# A minibinder against archaeal ribonuclease VapC

The binder covers a mostly helical surface of VapC, an archaeal ribonuclease, where a patch of valines and aromatic side chains is bordered by acidic residues. All structures and binding effects here are computed, and none has been tested experimentally.

Target sequence: MEGGQVVVDASVVVKWFIVEEYSSEARLLRDAYVEGLIDLAAPELLPFEVLNALRYSGAFGEDELKEVARVLDDFQLALFRLEGELALRAVEVAMRKGVTIYDASYVALAELLGATLYTADEKLIRKTRDLGVVKHVSEFQV

Starting binder, 81 residues: QEESLFERVLRAALRIERAIRQGERSPTSDDIRKLRRRLRLALRFDDMPSFTEEEFAATARRVAGDDADDYDFLMEIIRAR

Predicted structure:
Amino acid sequence: MEGGQVVVDASVVVKWFIVEEYSSEARLLRDAYVEGLIDLAAPELLPFEVLNALRYSGAFGEDELKEVARVLDDFQLALFRLEGELALRAVEVAMRKGVTIYDASYVALAELLGATLYTADEKLIRKTRDLGVVKHVSEFQV
Amino acid sequence: QEESLFERVLRAALRIERAIRQGERSPTSDDIRKLRRRLRLALRFDDMPSFTEEEFAATARRVAGDDADDYDFLMEIIRAR
């Protein structure tokens, strides 16, 4: 898929597993990936954030959360270590935009790949709008 | 009736297979591994709670139409999942 690499964060991925605001939009992105229309990338932090968020949601027992972990493995997302140029850019983004290194790693990865980061985190969008790589998940279209 | 995610995955698989048959693309072991993964994911996220063998065959027939080679290919990948 020629124009189809996308970065996602935990705010989007959790919506694949639990029904909440913007779940329909997040599922369009999931389905596009599953059918091969786009490629998905994220920092290696992503699975940690997803599992932790679902654990604290109260909606998942141990067996259900193990199944989520298996499904995340099955997605085979392109996961990137925080190193090299990615790490340097993540530091710049964090310091200049006042976001955590965790959030900045998603933004920096999108810049490095020439991709768009789709997120449901409105604060992150506001703080990084001028970089031109972050969009709300509701803006995703195939 | 809206096409299911599983049907869309089968159509994508068929596009790749047709390209291989026409010499436009070389087959790879990575292609098979990705296809199996996509089939598992599609079945997990479709609205239908589970597929019977009859439902698999009916879906493969819808996607393949009257082309027997396409149908045989789809049934092979479904059975190999």

At the start, the binder's first helix sets L5, R8 and V9 against the target's D31, V34 and E35. Its second helix lays L41 and F45 on the nonpolar patch, while R40 and R44 pair with target D74 and E67. Each variant is compared with the parent sequence, the best design up to that point.

## R to H at position 8, R to K at 33, L to H at 41, A to Y at 42

This variant is predicted to bind far worse, and the model cannot place it reliably. In the parent, R8 forms salt bridges with target D31 and E35, and L41 rests on target V34, D74 and F75. Histidine, polar and mostly uncharged, probably suits neither role. Positions 33 and 42 only graze the target beforehand.

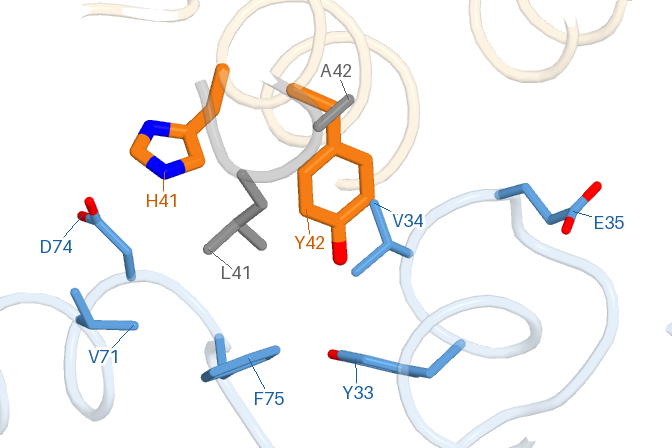
Binder H41 and Y42, overlaid on the parent's pose near target V34, D74 and F75, with old side chains gray, new ones orange and target residues blue. Dashes in these pictures mark polar contacts in a single prediction; a bond that most other predictions lack is treated as absent in the text.

## R to Y at position 8, R to H at 40

The prediction puts this pair far behind, with no dependable binding pose. Both replacements remove arginines that pair with target acids: R8 with D31 and E35, R40 with D74. Lost charge complementarity is the likely cause.

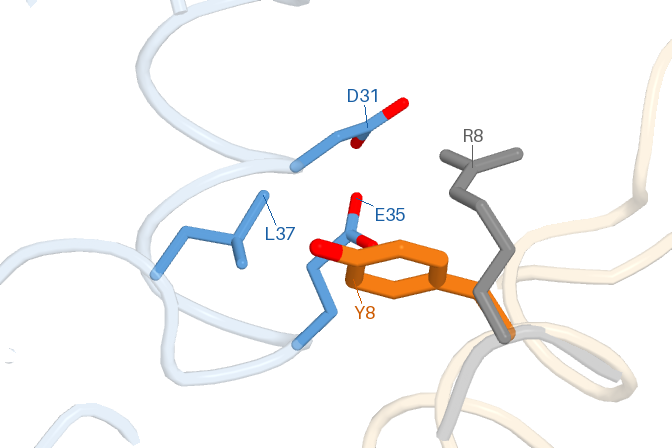
R to Y at position 8, overlaid on the parent's pose beside target D31, E35 and L37.

## R to S at position 36, R to Y at 44

The modelled interaction gets stronger, and this variant becomes the parent sequence. Y44 gives up the salt bridge to target E67 but lies against F17, E67 and V71, while binder F45 now also reaches target W16. An aromatic ring plausibly extends the nonpolar interface. Position 36 has no lasting target contact either way, though its contribution is not tested separately.

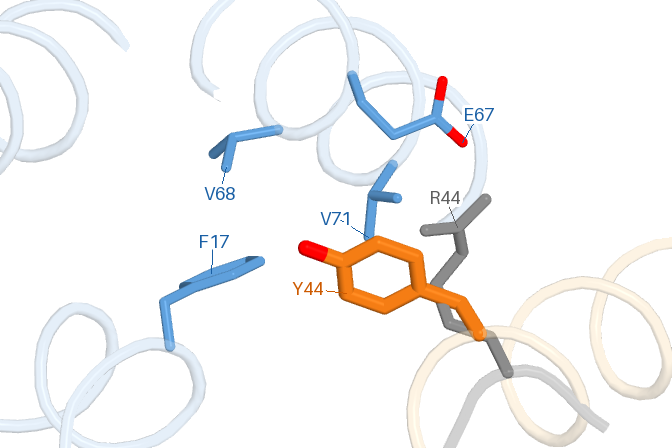
R to Y at position 44, with target F17, E67, V68 and V71.

## K to W at position 34, F to Y at 45

By the model, this variant is less likely to bind. Y45 gains a hydrogen bond to the backbone of target W16 but loses F17 and V71, and binder Y44 also leaves F17. Accommodating the hydroxyl may pull the ring off the patch. Binder W34 makes a new contact with target G36, evidently without compensating.

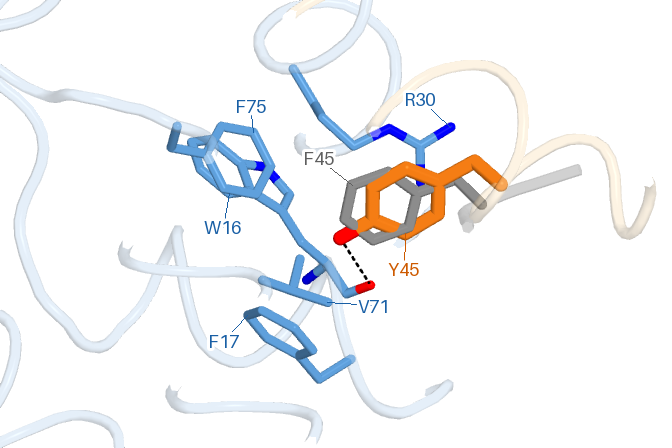
F to Y at position 45, among target W16, F17, R30, V71 and F75.

## Q to S at position 22, R to K at 62

Predicted binding is essentially unchanged, and the parent stays. Neither position, in the first and third helices respectively, holds a steady contact with the target before or after.

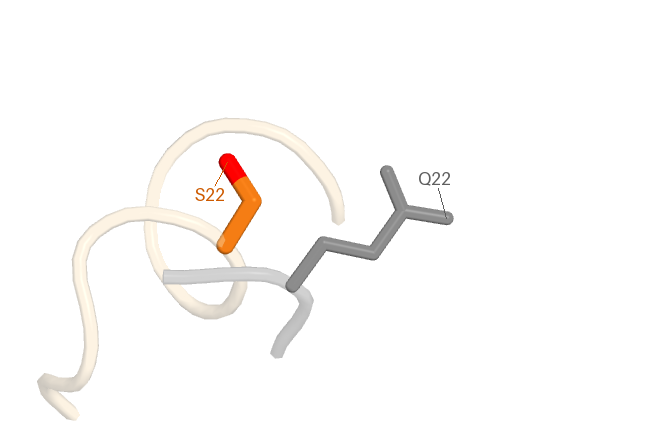
Q to S at position 22, with no target residue close enough to draw.

## R to V at position 37, L to F at 41

This variant scores far below the parent. Valine at 37 loses the arginine's hydrogen bond to the target D74 backbone and its contact with Q76. F41 touches more of the target, adding W16, R30, Y33 and V71, but leaves D74, and binder F45 loses V71. The larger ring may crowd its neighbor, so extra contacts need not mean a better fit.

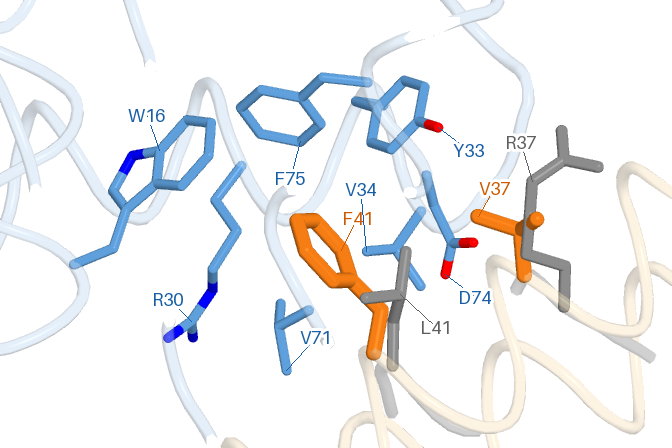
Binder V37 and F41, with target W16, R30, Y33, V34, V71, D74 and F75.

## L to R at position 5, R to L at 25, R to L at 37, R to Y at 38

Binding is predicted to be much weaker, and no reliable pose emerges. Arginine at 5 puts a charge where leucine covers target V34, and leucine at 37 cannot offer a side-chain hydrogen bond to target D74. Either could matter, as could changing R38, also on V34. Loop residue R25 only brushes target M1 in the parent.

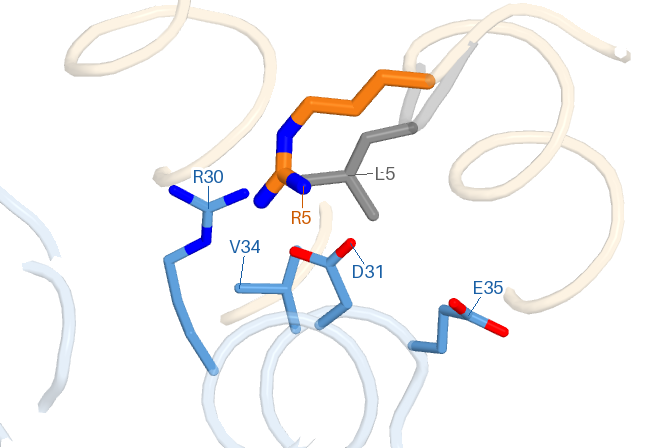
L to R at position 5, overlaid on the parent's pose near target R30, D31, V34 and E35.

## A to S at position 12, L to W at 35

The variant comes out level in the prediction and is not kept. Binder S12 adds a hydrogen bond to the backbone of target E35, and binder W35 leans on the same residue, while L5 loses touch with it. The new contacts bring no clear net gain.

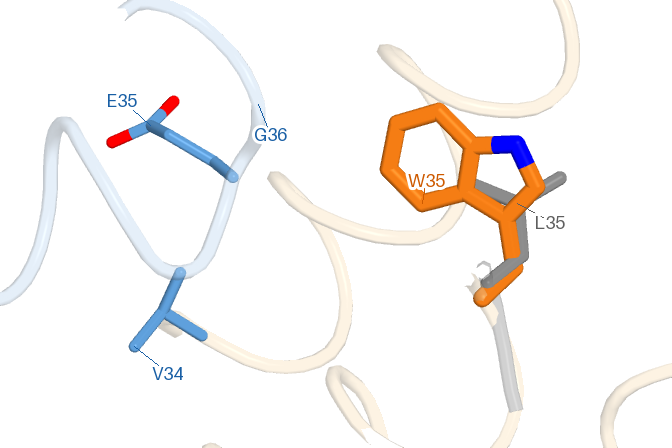
L to W at position 35, beside target V34, E35 and G36.

## R to Q at position 8, I to M at 16

This pair is predicted to bind worse. Q8 still lies against target E35, but its neutral amide cannot keep the salt bridges to D31 and E35. Since binder position 16 stays off the interface, the missing charge is the likeliest explanation.

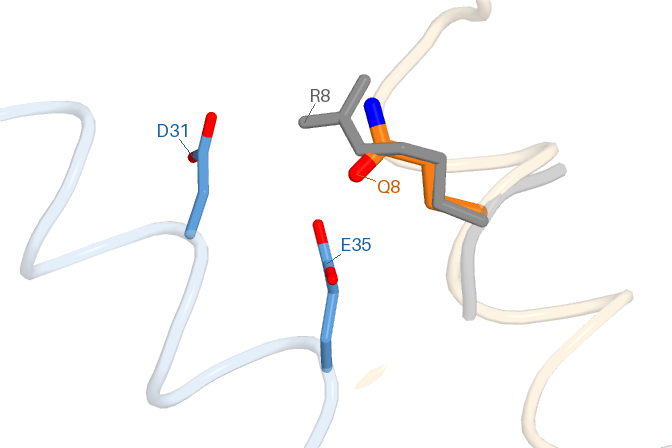
R to Q at position 8, facing target D31 and E35.

## R to H at position 25, K to R at 34, R to F at 40, A to L at 42

Here the model finds binding far less likely and settles on no trustworthy pose. Of the replaced residues, only R40 has a firm target contact, its salt bridge to D74. Phenylalanine cannot supply that, making this replacement the main suspect.

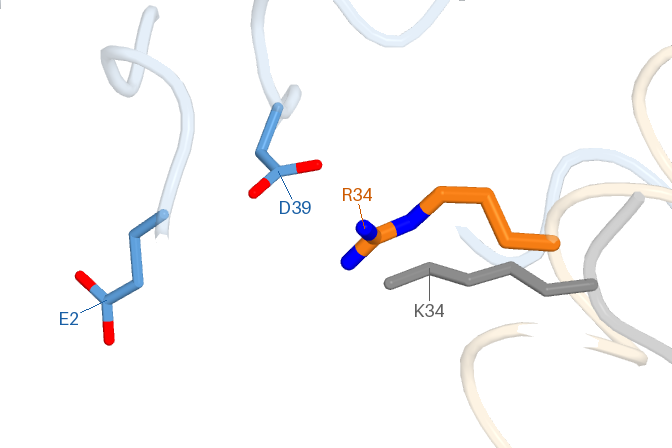
K to R at position 34, with target E2 and D39.

## A to S at position 12, D to L at 31, L to V at 39, M to P at 48

This variant scores above the parent and takes its place. Where alanine hardly reaches target E35, the S12 hydroxyl bonds to its backbone. The other replaced positions make no steady target contact. Because the same bond appeared earlier without a net gain, contacts alone do not explain the result; effects on the binder's own fold may contribute.

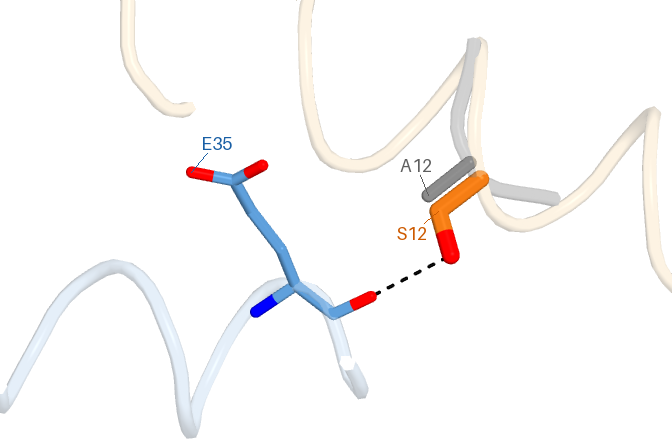
A to S at position 12, next to target E35.

## E to P at position 2, E to P at 3, Y to R at 44, R to K at 62

The prediction barely moves, so the parent is retained. R44 recovers the salt bridge with target E67 and gives up the tyrosine's contacts with F17 and V71. The other replacements lie off the interface. Position 44 therefore seems to accept either chemistry in this setting, which tempers the case for tyrosine.

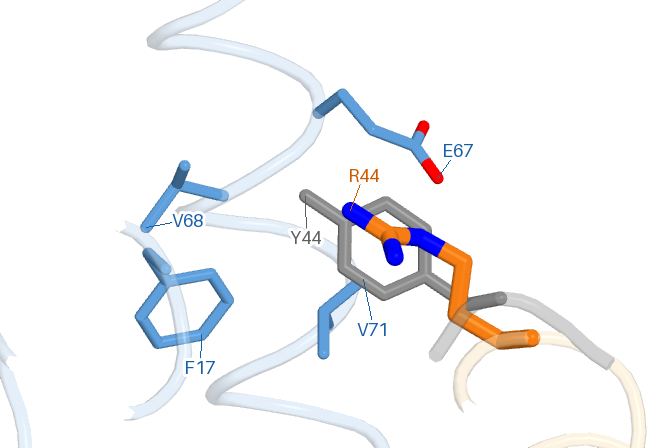
Y to R at position 44, with target F17, E67, V68 and V71.

## L to A at position 5, L to Y at 41

This variant falls far behind in the prediction, with no credible pose. Both leucines cover target V34 in the parent. Alanine probably leaves a gap, while tyrosine brings bulk and a hydroxyl to a largely nonpolar site.

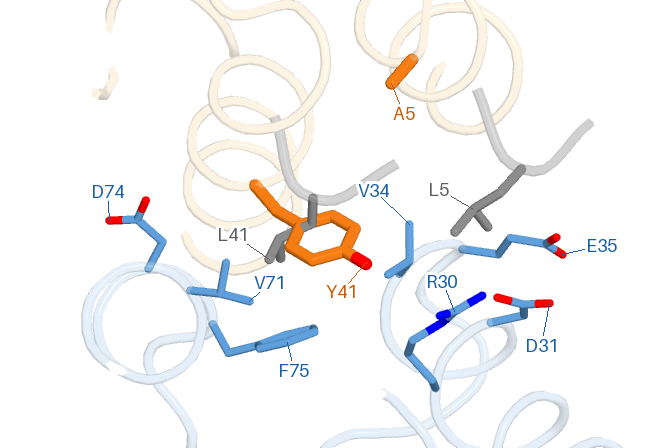
Binder A5 and Y41, with target R30, D31, V34, E35, V71, D74 and F75.

## V to A at position 9, R to L at 38, L to I at 41, F to Y at 45

The modelled interaction gets much weaker. A9 scarcely reaches target V34, and Y45 again bonds to the target W16 backbone while losing F17, V71 and now F75. I41 keeps the leucine's partners, and L38 touches target Y33 as well as V34. Thinner packing at 9 and 45 is a plausible cause, though no replacement is isolated.

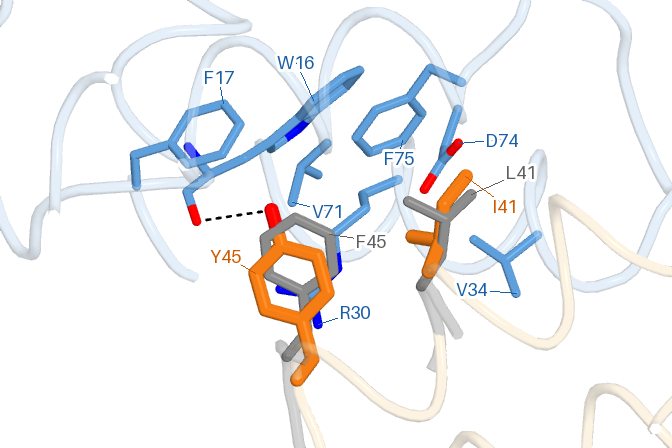
Binder I41 and Y45, with target W16, F17, R30, V34, V71, D74 and F75.

## K to D at position 34, L to W at 35

This pair is predicted to bind better and becomes the parent sequence. Binder W35 reaches target E35, which leucine does not, and V9 also gains that contact. Binder R37 and R38 add hydrogen bonds to the backbones of target F75 and Y33. Binder D34 has no steady target contact, but W35 brought no net gain earlier, so the benefit may depend on the combination.

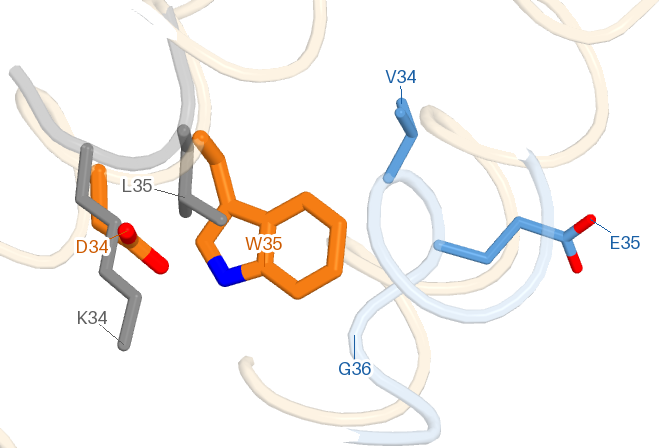
Binder D34 and W35, near target V34, E35 and G36.

## Q to S at position 1, R to P at 33

The variant scores about even, and the parent stands. Neither the binder's first residue nor its position 33 engages the target steadily, before or after.

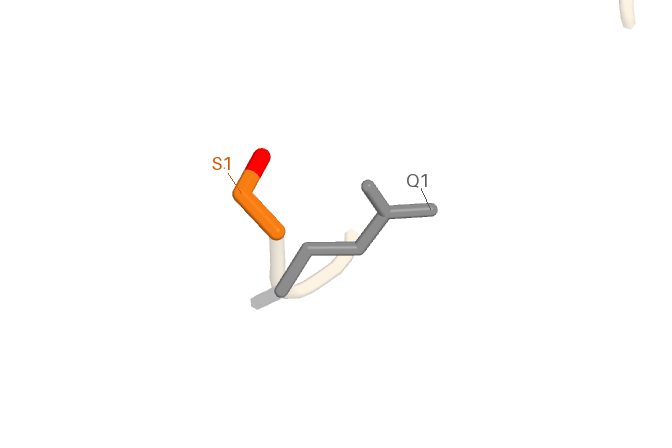
Q to S at position 1, with no target residue within drawing range.

## The resulting design and what VapC favors

The best design has a confidently modelled interface and is predicted to bind far better than the start. It carries the replacements S12, L31, D34, W35, S36, V39, Y44 and P48.

Final sequence: QEESLFERVLRSALRIERAIRQGERSPTSDLIRDWSRRVRLALYFDDPPSFTEEEFAATARRVAGDDADDYDFLMEIIRAR

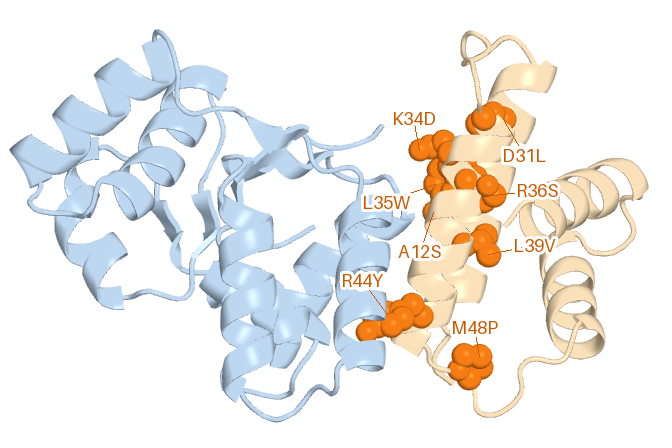
The final complex, with the target pale blue, the binder pale orange and side chains that differ from the start as orange spheres.

The predictions favor a closely fitted nonpolar center: binder L5, V9 and L41 around target V34, and F45 against target W16, F17, V71 and F75. Around it, they favor arginines at 8 and 40 for target D31, E35 and D74, and at 37 and 38 for backbone hydrogen bonds. Position 44 accepts tyrosine or arginine. S12 and W35 add contacts with target E35, but help only in some combinations.

Since replacements always come in groups, individual assignments remain inferences. On that basis, the model argues against removing the positive charge at 8, 37 or 40, shrinking 5 or 9, replacing leucine at 41, or adding a hydroxyl to the ring at 45.